How can one small protein fit a surface where aliphatic and aromatic side chains lie close to arginines and a lysine? Nonpolar groups favor burial, while charged groups need water or a polar partner. That is the problem this site on a Streptomyces PPOX class F420-dependent oxidoreductase poses for an 82-residue minibinder.

Target sequence: MTGPPHLAVLTTLLPDGHPQSHVVWVGHEPGRLLVNTERHRAKYRNVLRDSRVTVLLVDGHDPHRFLEVRGAVTEVVGGSAARQHADRLSHAYRGRGYPSESIRTERVVLVIEPLRCLAAQGPSLRTLDAGPRGQGEWSPPRPE

Starting binder: GDYERMARALRELREAAKEVMEESDDEELKRALNFYLAWMLLALIAFKANEDKDDKEEAMQLFNFAKEDLEDAMEEWKRRRQ

Modelled complex:
């Protein structure tokens, strides 16, 4: 893993449409963000009802460097793959596997497809779009 | 309550970490300590802000993970000085 992991906030929508923000560990693949959670958590229930999300990623070293990703949860992955992903995230953030005694219900991965990104470094902001036809060259910023 | 205990722990560990960071030349350690403190603060805020018991439990888990990692890092630094 190059650089420290991000401080991350996932925002989902409550039943009445009001936003709810969750502090989360976040992983990534080319063109996608991955959040690991459990089936009993509000963030899981919220995205099943309304898949729209925002993810704020803050650089672990410089809080003036951040990326806001507006997107949607397009896939939910369960089973052993989700359990393995939880371990990978735990290793990235803590240097050790995810403790099994901390698991209450099934682990799941929320796969987030970005639609719009807003990047900041210091006082500057700029918009990065993925494009309507998937023509974007979007990728998450690399941690420093 | 739980919030007040978590907040007190954060205040005390922030001070302890400050002393370590003032004494150490290890920039990687300093970055790790600040990262763990930032997580503890965010988790404390999430704990306070969430009314749902399950969401509060998750915030407390994240708080405790970061707290353990912070404590372990400072303990390891102290051992290496001996």
């Amino acid at each position: 893993m190059t650089g420290p992991p991000h401080l991350a906030v996932l925002t989902t929508l409550l039943p009445d449409g009001h936003p709810q923000s969750h502090v989360v560990w976040v992983g990534h693949e080319p063109g996608r963000l991955l959040v690991n959670t459990e089936r009993h958590r509000a963030k899981y229930r919220n995205v099943l009802r309304d898949s729209r999300v925002t993810v704020l990623l803050v650089d672990g070293h410089d809080p003036h460097r951040f990326l806001e990703v507006r997107g949607a949860v397009t896939e939910v992955v369960g089973g052993s793959a989700a359990r393995q992903h939880a371990d990978r995230l735990s290793h990235a953030y803590r240097g050790r596997g995810y403790p099994s005694e901390s698991i209450r219900t099934e682990r799941v991965v929320l796969v987030i497809e970005p639609l719009r990104c807003l990047a900041a470094q210091g006082p500057s902001l700029r918009t990065l779009d993925a494009g309507p036809r998937g023509q974007g060259e979007w990728s998450p910023p690399r941690p420093e | 309550g739980d919030y007040e205990r978590m907040a007190r722990a954060l205040r005390e560990l922030r001070e302890a970490a400050k002393e370590v960071m003032e004494e150490s030349d290890d920039e990687e350690l300093k970055r790790a300590l600040n990262f763990y403190l930032a997580w503890m603060l965010l988790a404390l805020i999430a704990f306070k802000a969430n009314e749902d018991k399950d969401d509060k439990e998750e915030a407390m888990q994240l708080f405790n993970f970061a707290k353990e990692d912070l404590e372990d890092a400072m303990e390891e630094w102290k051992r290496r000085r001996q």

All structures and outcomes here are computed predictions, with no experiments behind them. Each variant makes substitutions in the template, meaning the best binder so far.

## Variant 1: N50W and F65N

The binder's loop residue Asn50 hydrogen-bonds to target Gln20, and its Phe65, in helix 3, rests against target Trp25, Arg94, Tyr98 and Pro99. Does N50W with F65N enhance predicted affinity?

No, it is greatly diminished, and the template stays. No reliable bound arrangement emerges. Small, polar asparagine probably cannot replace the ring's packing, although the bulky tryptophan may share the blame.

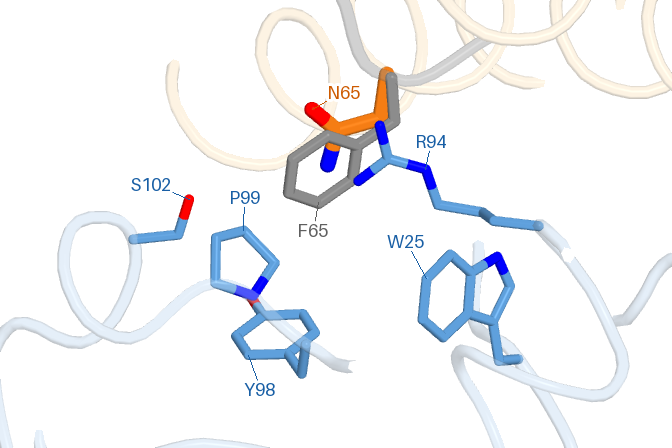
F65N is shown with the old side chain in gray, the new in orange, and target Trp25, Arg94, Tyr98 and Pro99 in blue. Here and below, any dashes link polar atoms that lie close in one sampled model; the description keeps to bonds found in a majority of the models.

## Variant 2: F65I and D69K

One turn beyond Phe65 and its aromatic partners, binder Asp69 forms salt bridges with target Arg94 and Arg96. Should we expect F65I with D69K to boost binding?

No, expect a steep decline. The binder cannot be placed with confidence. Lysine plausibly repels the arginines while isoleucine lacks a flat packing face, but the two effects cannot be separated.

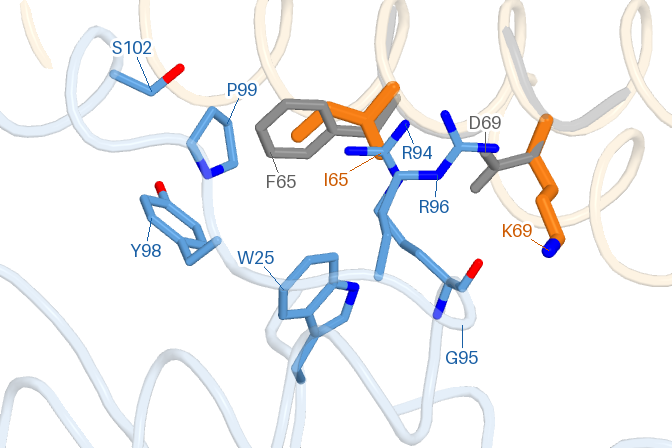
F65I and D69K are overlaid on the template's pose, near target Trp25, Arg94, Arg96 and Tyr98.

## Variant 3: L62P

Leu62, in the binder's helix 3, lies against target Val23 and Trp25. Is L62P predicted to bind more poorly than the template?

Yes, modelled binding is poorer. Pro62 makes no lasting contact, and binder Asp52 loses its salt bridge to target Arg45. Proline lacks the backbone hydrogen a helix needs, so distortion may compound the lost packing.

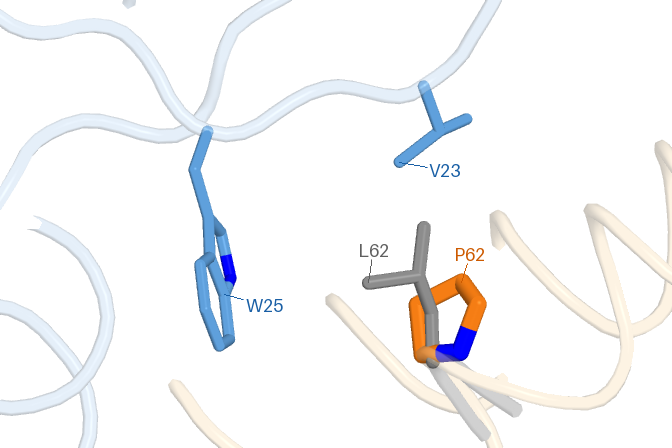
L62P is shown beside target Val23 and Trp25.

## Variant 4: A43S and Q61D

Binder Ala43, in helix 2, has no stable target contact, while Gln61, in helix 3, hydrogen-bonds to the backbone of target Ser102. Does A43S with Q61D weaken or strengthen binding?

It strengthens predicted binding, and this variant becomes the template. Ser43 also lacks a stable partner, but Asp61 forms a salt bridge with target Arg104. That charge pair is a plausible cause, though a contribution from serine cannot be excluded.

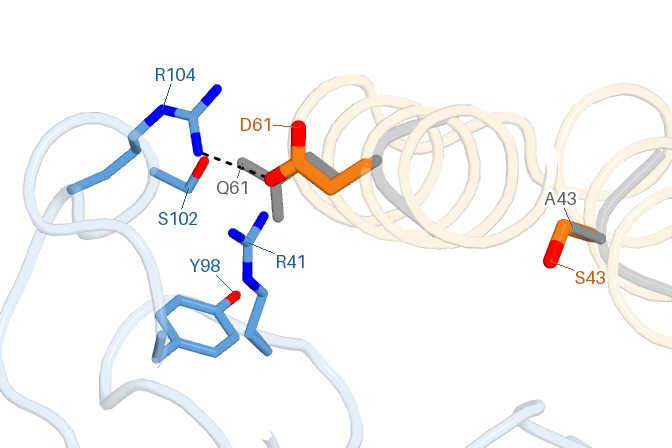
Q61D and A43S are shown with target Arg41, Tyr98, Ser102 and Arg104.

## Variant 5: N50Q and D61I

Binder Asn50 hydrogen-bonds to target Gln20, and the new Asp61 pairs with target Arg104. How does N50Q with D61I affect the bound state?

The modelled complex is stabilised, and both substitutions are carried forward. Gln50 keeps the hydrogen bond and adds another to the backbone of target Ser21, perhaps through its longer reach. Ile61 only grazes the target, but binder Asp54 takes over the pairing with Arg104, which may make an acid at 61 dispensable.

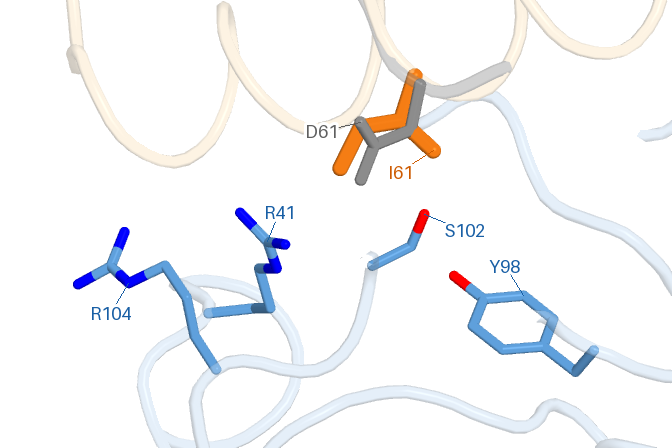
D61I is shown among target Arg41, Tyr98, Ser102 and Arg104.

## Variant 6: F35Y and D54L

Binder Phe35, in helix 2, contacts target Pro5, Leu7, Gly60 and Tyr93. Binder Asp54, early in helix 3, engages target His40, Arg104 and the Arg41 backbone. Would F35Y with D54L change the binder's grip?

Yes, its predicted grip would loosen. Tyr35 hydrogen-bonds to the Pro5 backbone but leaves Leu7 and Tyr93, while Leu54 gives up only the salt bridge. Either the shifted ring or the missing charge could be responsible.

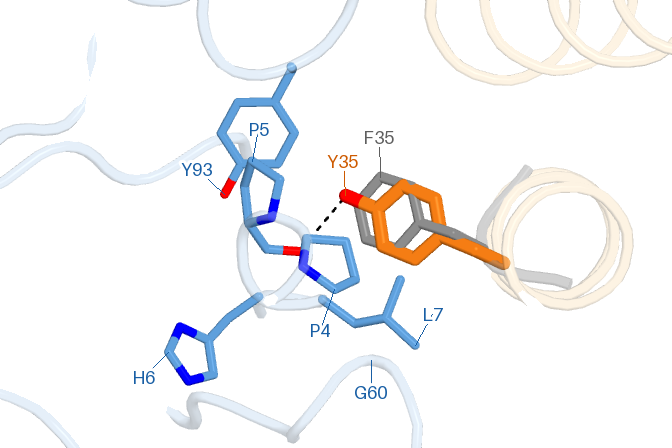
F35Y is shown with target Pro4, Pro5, Leu7, Gly60 and Tyr93.

## Variant 7: L42A and D72G

Binder Leu42, in helix 2, touches target Val23, and Asp72, in helix 3, pairs with target Arg96. Does L42A with D72G enhance affinity?

No, predicted affinity is diminished. Ala42 contacts target Leu7 instead, Gly72 has no steady partner, and binder Glu68 also loses Arg96. Reduced nonpolar bulk and lost charge pairing may both contribute.

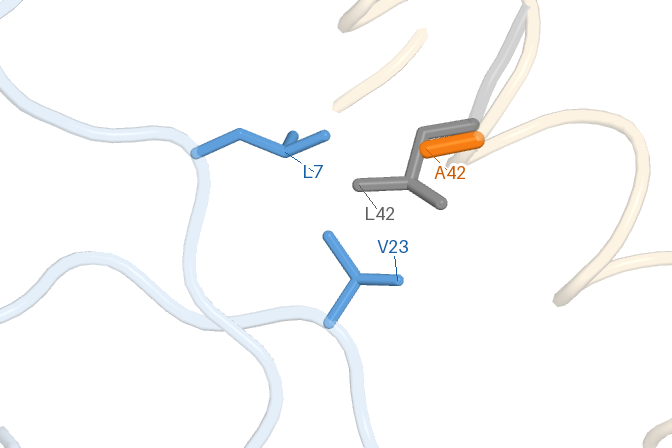
L42A is shown beside target Leu7 and Val23.

## Variant 8: E57D and F65K

In the binder's helix 3, Glu57 bridges target Arg41 and Arg104, and Phe65 sits among target Trp25, Arg94, Tyr98 and Pro99. Should we expect a boost from E57D with F65K?

No, expect a sharp decline, with no dependable model of the complex. Lysine would bring positive charge beside Arg94, and the shorter aspartate may struggle to reach its partners.

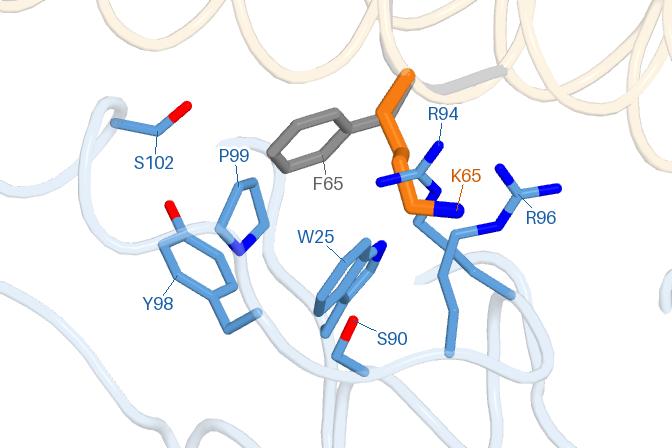
F65K is overlaid on the template's pose, near target Trp25, Arg94, Tyr98 and Pro99.

## Variant 9: D52N

Asp52, in the binder's loop, forms a salt bridge with target Arg45. Does D52N bind more poorly than the template?

No, predicted binding is comparable, and the template keeps Asp52. Asn52 merely brushes target Ala42 and Arg45, suggesting that this salt bridge adds little.

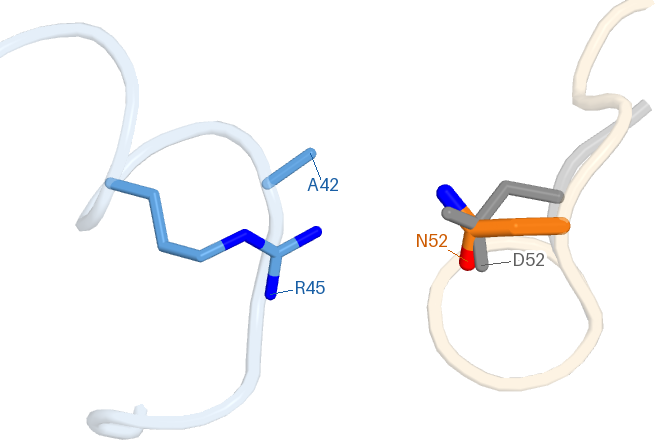
D52N is shown beside target Ala42 and Arg45.

## Variant 10: Q50W and D55V

Binder Gln50 hydrogen-bonds to target Gln20 and the Ser21 backbone, and binder Asp55, in helix 3, also bonds to Gln20. Does Q50W with D55V weaken or strengthen binding?

It weakens predicted binding. Trp50 leans on both target residues without hydrogen bonds, and Val55 hardly reaches them. Nonpolar bulk seems a poor exchange for hydrogen bonding on this polar stretch.

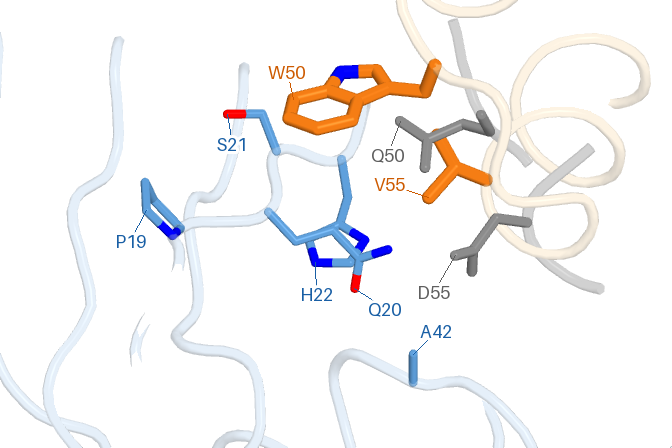
Q50W and D55V are shown with target Gln20, Ser21 and His22.

## Variant 11: R31W

Arg31, in the binder's helix 2, rests on target His61. What is the impact of R31W on the bound state?

The modelled complex is destabilised. Trp31 retains the contact and adds a backbone hydrogen bond to His61, so the local contacts do not explain the decline. Farther away, binder Glu68 loses its bridge to target Arg96.

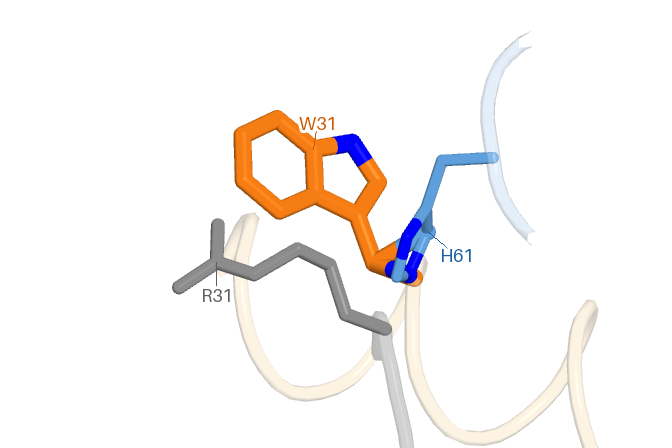
R31W is shown beside target His61.

## Variant 12: W39I and S43E

In the binder's helix 2, Trp39 spans target Leu7, Val23, Trp25 and Tyr93, while Ser43 just skims Val23. Would W39I with S43E change the grip?

Yes, the predicted grip would loosen greatly. Ile39 reaches only Leu7, Glu43 presses on Val23, and binder Gln50 loses its hydrogen bonds. Removing a broad ring and setting a charge against a nonpolar surface are both likely costs.

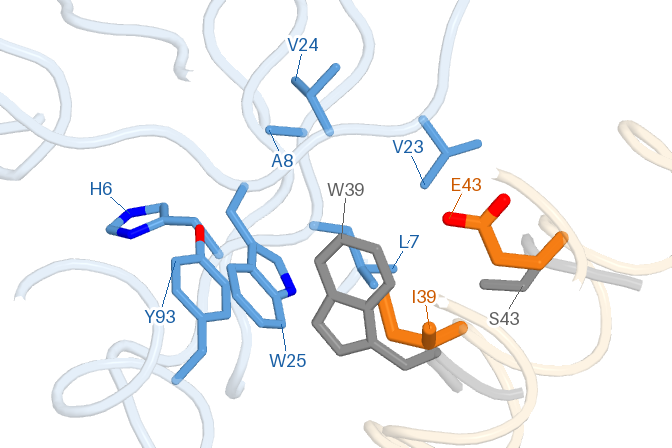
W39I and S43E are shown with target Leu7, Val23, Trp25 and Tyr93.

## Variant 13: A46G

Ala46, in the binder's helix 2, sits against target Val23. Does A46G enhance affinity over the template?

Yes, predicted affinity is enhanced, and this becomes the template. Gly46 scarcely meets Val23, binder Gln50 switches from target Gln20 to His22, and binder Leu42 and Asp52 gain contact with target Leu7 and Ala42, respectively. Glycine usually costs helix stability, but removing the methyl group may let neighboring residues settle more favorably.

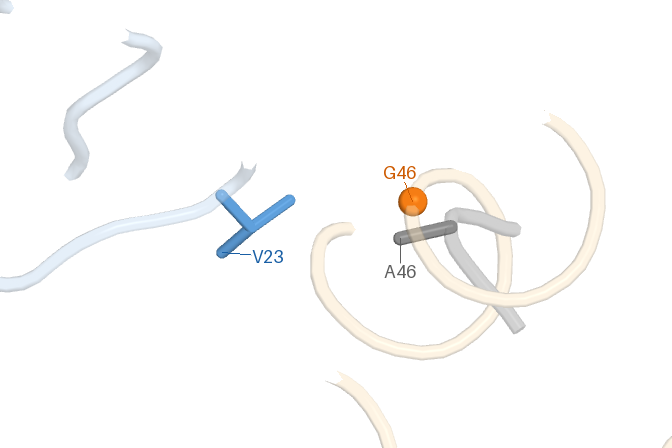
A46G is shown beside target Val23.

## Variant 14: F65D

Binder Phe65 still nestles among target Trp25, Arg94, Tyr98 and Pro99. Should we expect F65D to boost binding?

No, expect a large decline. Asp65 forms a salt bridge with Arg94 but abandons the other partners. This lone substitution suggests that ring packing matters more here than charge pairing, consistent with the earlier variants carrying asparagine, isoleucine or lysine.

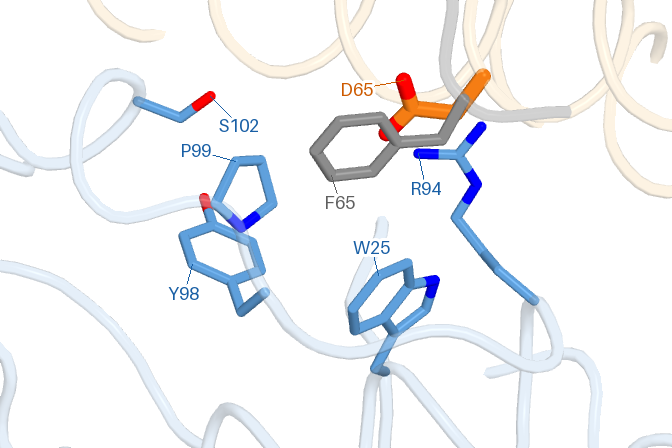
F65D is shown among target Trp25, Arg94, Tyr98 and Pro99.

## Variant 15: F35M and E68D

Binder Phe35 touches target Pro5, Gly60 and Tyr93, and Glu68, in helix 3, bridges target Arg94 and Arg96. Does F35M with E68D bind more poorly than the template?

Yes, computed binding is poorer. Met35 contacts target Pro4, Leu7 and Gly60 but not Tyr93, and Asp68 makes only glancing contact with Arg94. Shape and reach appear to matter even when polarity is preserved.

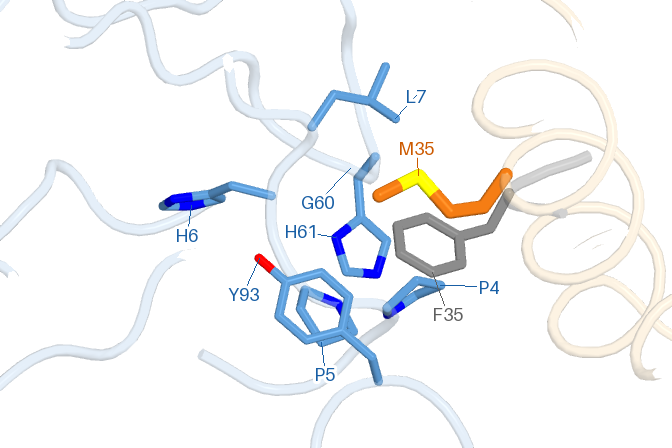
F35M is shown with target Pro4, Pro5, Leu7, Gly60 and Tyr93.

## Variant 16: D52W and E57R

Binder Asp52 contacts target Ala42 and Arg45, while binder Glu57 pairs with target Arg41 and Arg104. Does D52W with E57R weaken or strengthen binding?

It greatly weakens predicted binding. Neither new side chain holds a target contact. Since D52N is tolerated, charge reversal at 57 is the likelier cause, though tryptophan's bulk may also hurt.

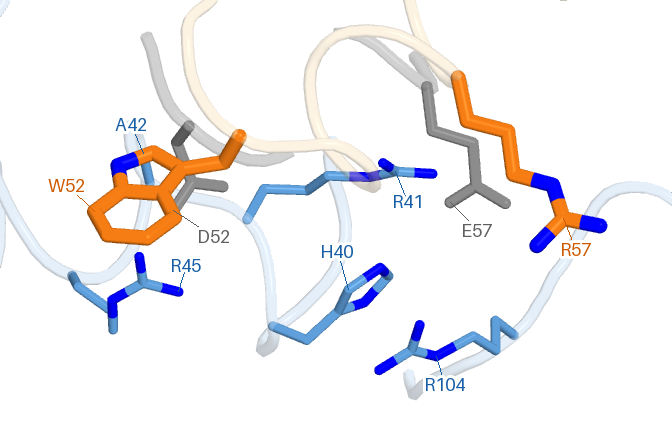
E57R and D52W are shown with target Arg41, Ala42, Arg45 and Arg104.

## Variant 17: E57Q and D69Y

Binder Glu57 bridges target Arg41 and Arg104, as binder Asp69 does target Arg94 and Arg96. How does E57Q with D69Y affect the bound state?

It is predicted to be strongly destabilised, and no convincing placement is found. Removing an acid from both arginine clusters probably costs attraction at separate points along helix 3.

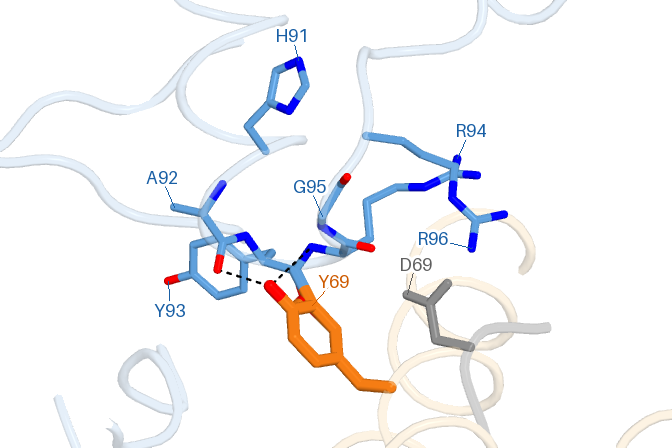
D69Y is shown near target Arg94 and Arg96.

## Variant 18: D54S and D55L

Binder Asp54 lies against target His40 and Arg41. Binder Asp55 hydrogen-bonds to target His22 and the backbone of Ala42 and Lys43, and pairs with that lysine's charge. Would D54S with D55L change the grip?

Yes, the predicted grip would loosen drastically, leaving the binder's position uncertain. Leucine cannot reproduce that polar network, a likely cause, although serine's share is unknown.

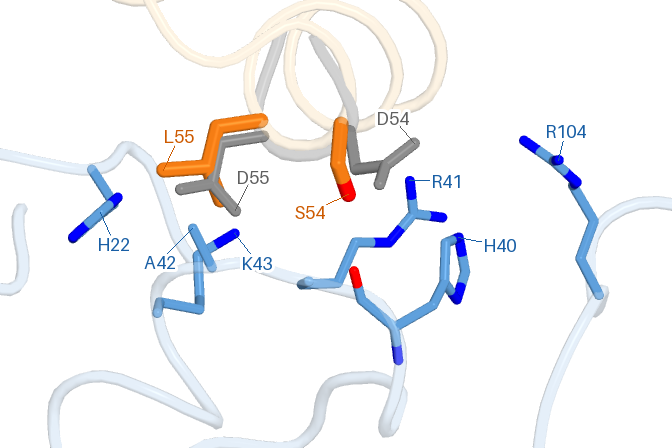
D55L and D54S are overlaid on the template's pose, near target His22, His40, Arg41, Ala42 and Lys43.

## Variant 19: D54W and L62Y

Binder Asp54 contacts target His40 and Arg41, and binder Leu62 covers target Val23 and Trp25. Does D54W with L62Y enhance affinity?

No, predicted affinity is greatly diminished. Trp54 reaches target Arg104 and Tyr62 adds target Val24, but binder Asp55 loses its bond to the target's Lys43 backbone, and binder Glu58 its bridge to target Arg107. The larger rings may disturb the surrounding polar network.

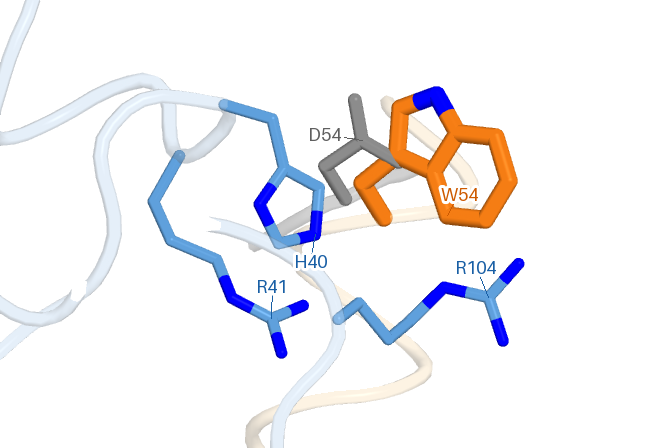
D54W is shown with target His40, Arg41 and Arg104.

## What does this target want from a binder?

The best design is variant 13, which carries A43S, A46G, N50Q and Q61I relative to the start and is predicted to bind far better.

Final binder: GDYERMARALRELREAAKEVMEESDDEELKRALNFYLAWMLLSLIGFKAQEDKDDKEEAMILFNFAKEDLEDAMEEWKRRRQ

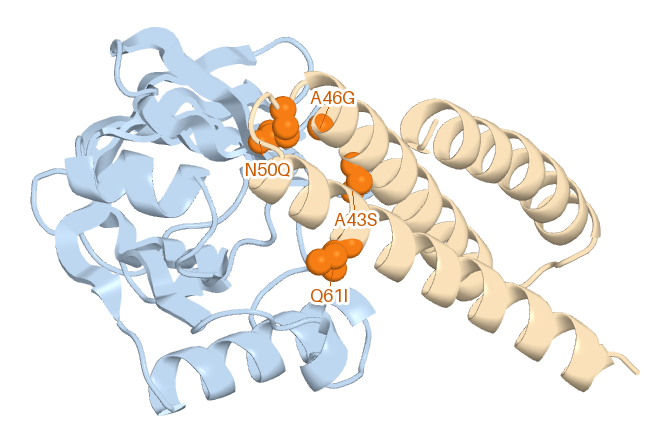
The final complex shows the target in pale blue and the binder in pale orange, with side chains that differ from the start as orange spheres.

The predictions favor a nonpolar core of binder Phe35, Trp39, Leu42, Leu62 and Phe65, covering the target around Leu7, Val23, Trp25, Tyr93 and Tyr98. The case for an aromatic ring is clearest at 65, since positions 35 and 39 change only in paired substitutions. Beside this core, the binder does best with glycine at 46 and with a hydrogen-bonding glutamine at 50, whose benefit is not separated from that of Ile61.

They also favor acids along helix 3. Binder Asp55, Glu57 and Glu58 meet the target's Arg41, Lys43, Arg104 and Arg107, while binder Glu68, Asp69 and Asp72 meet its Arg94 and Arg96. Charge at binder positions 52 and 61 appears optional.

The predictions discourage proline at 62, positive charges facing the arginines, trading core rings for smaller or charged groups, and replacing polar contacts with bulky nonpolar side chains.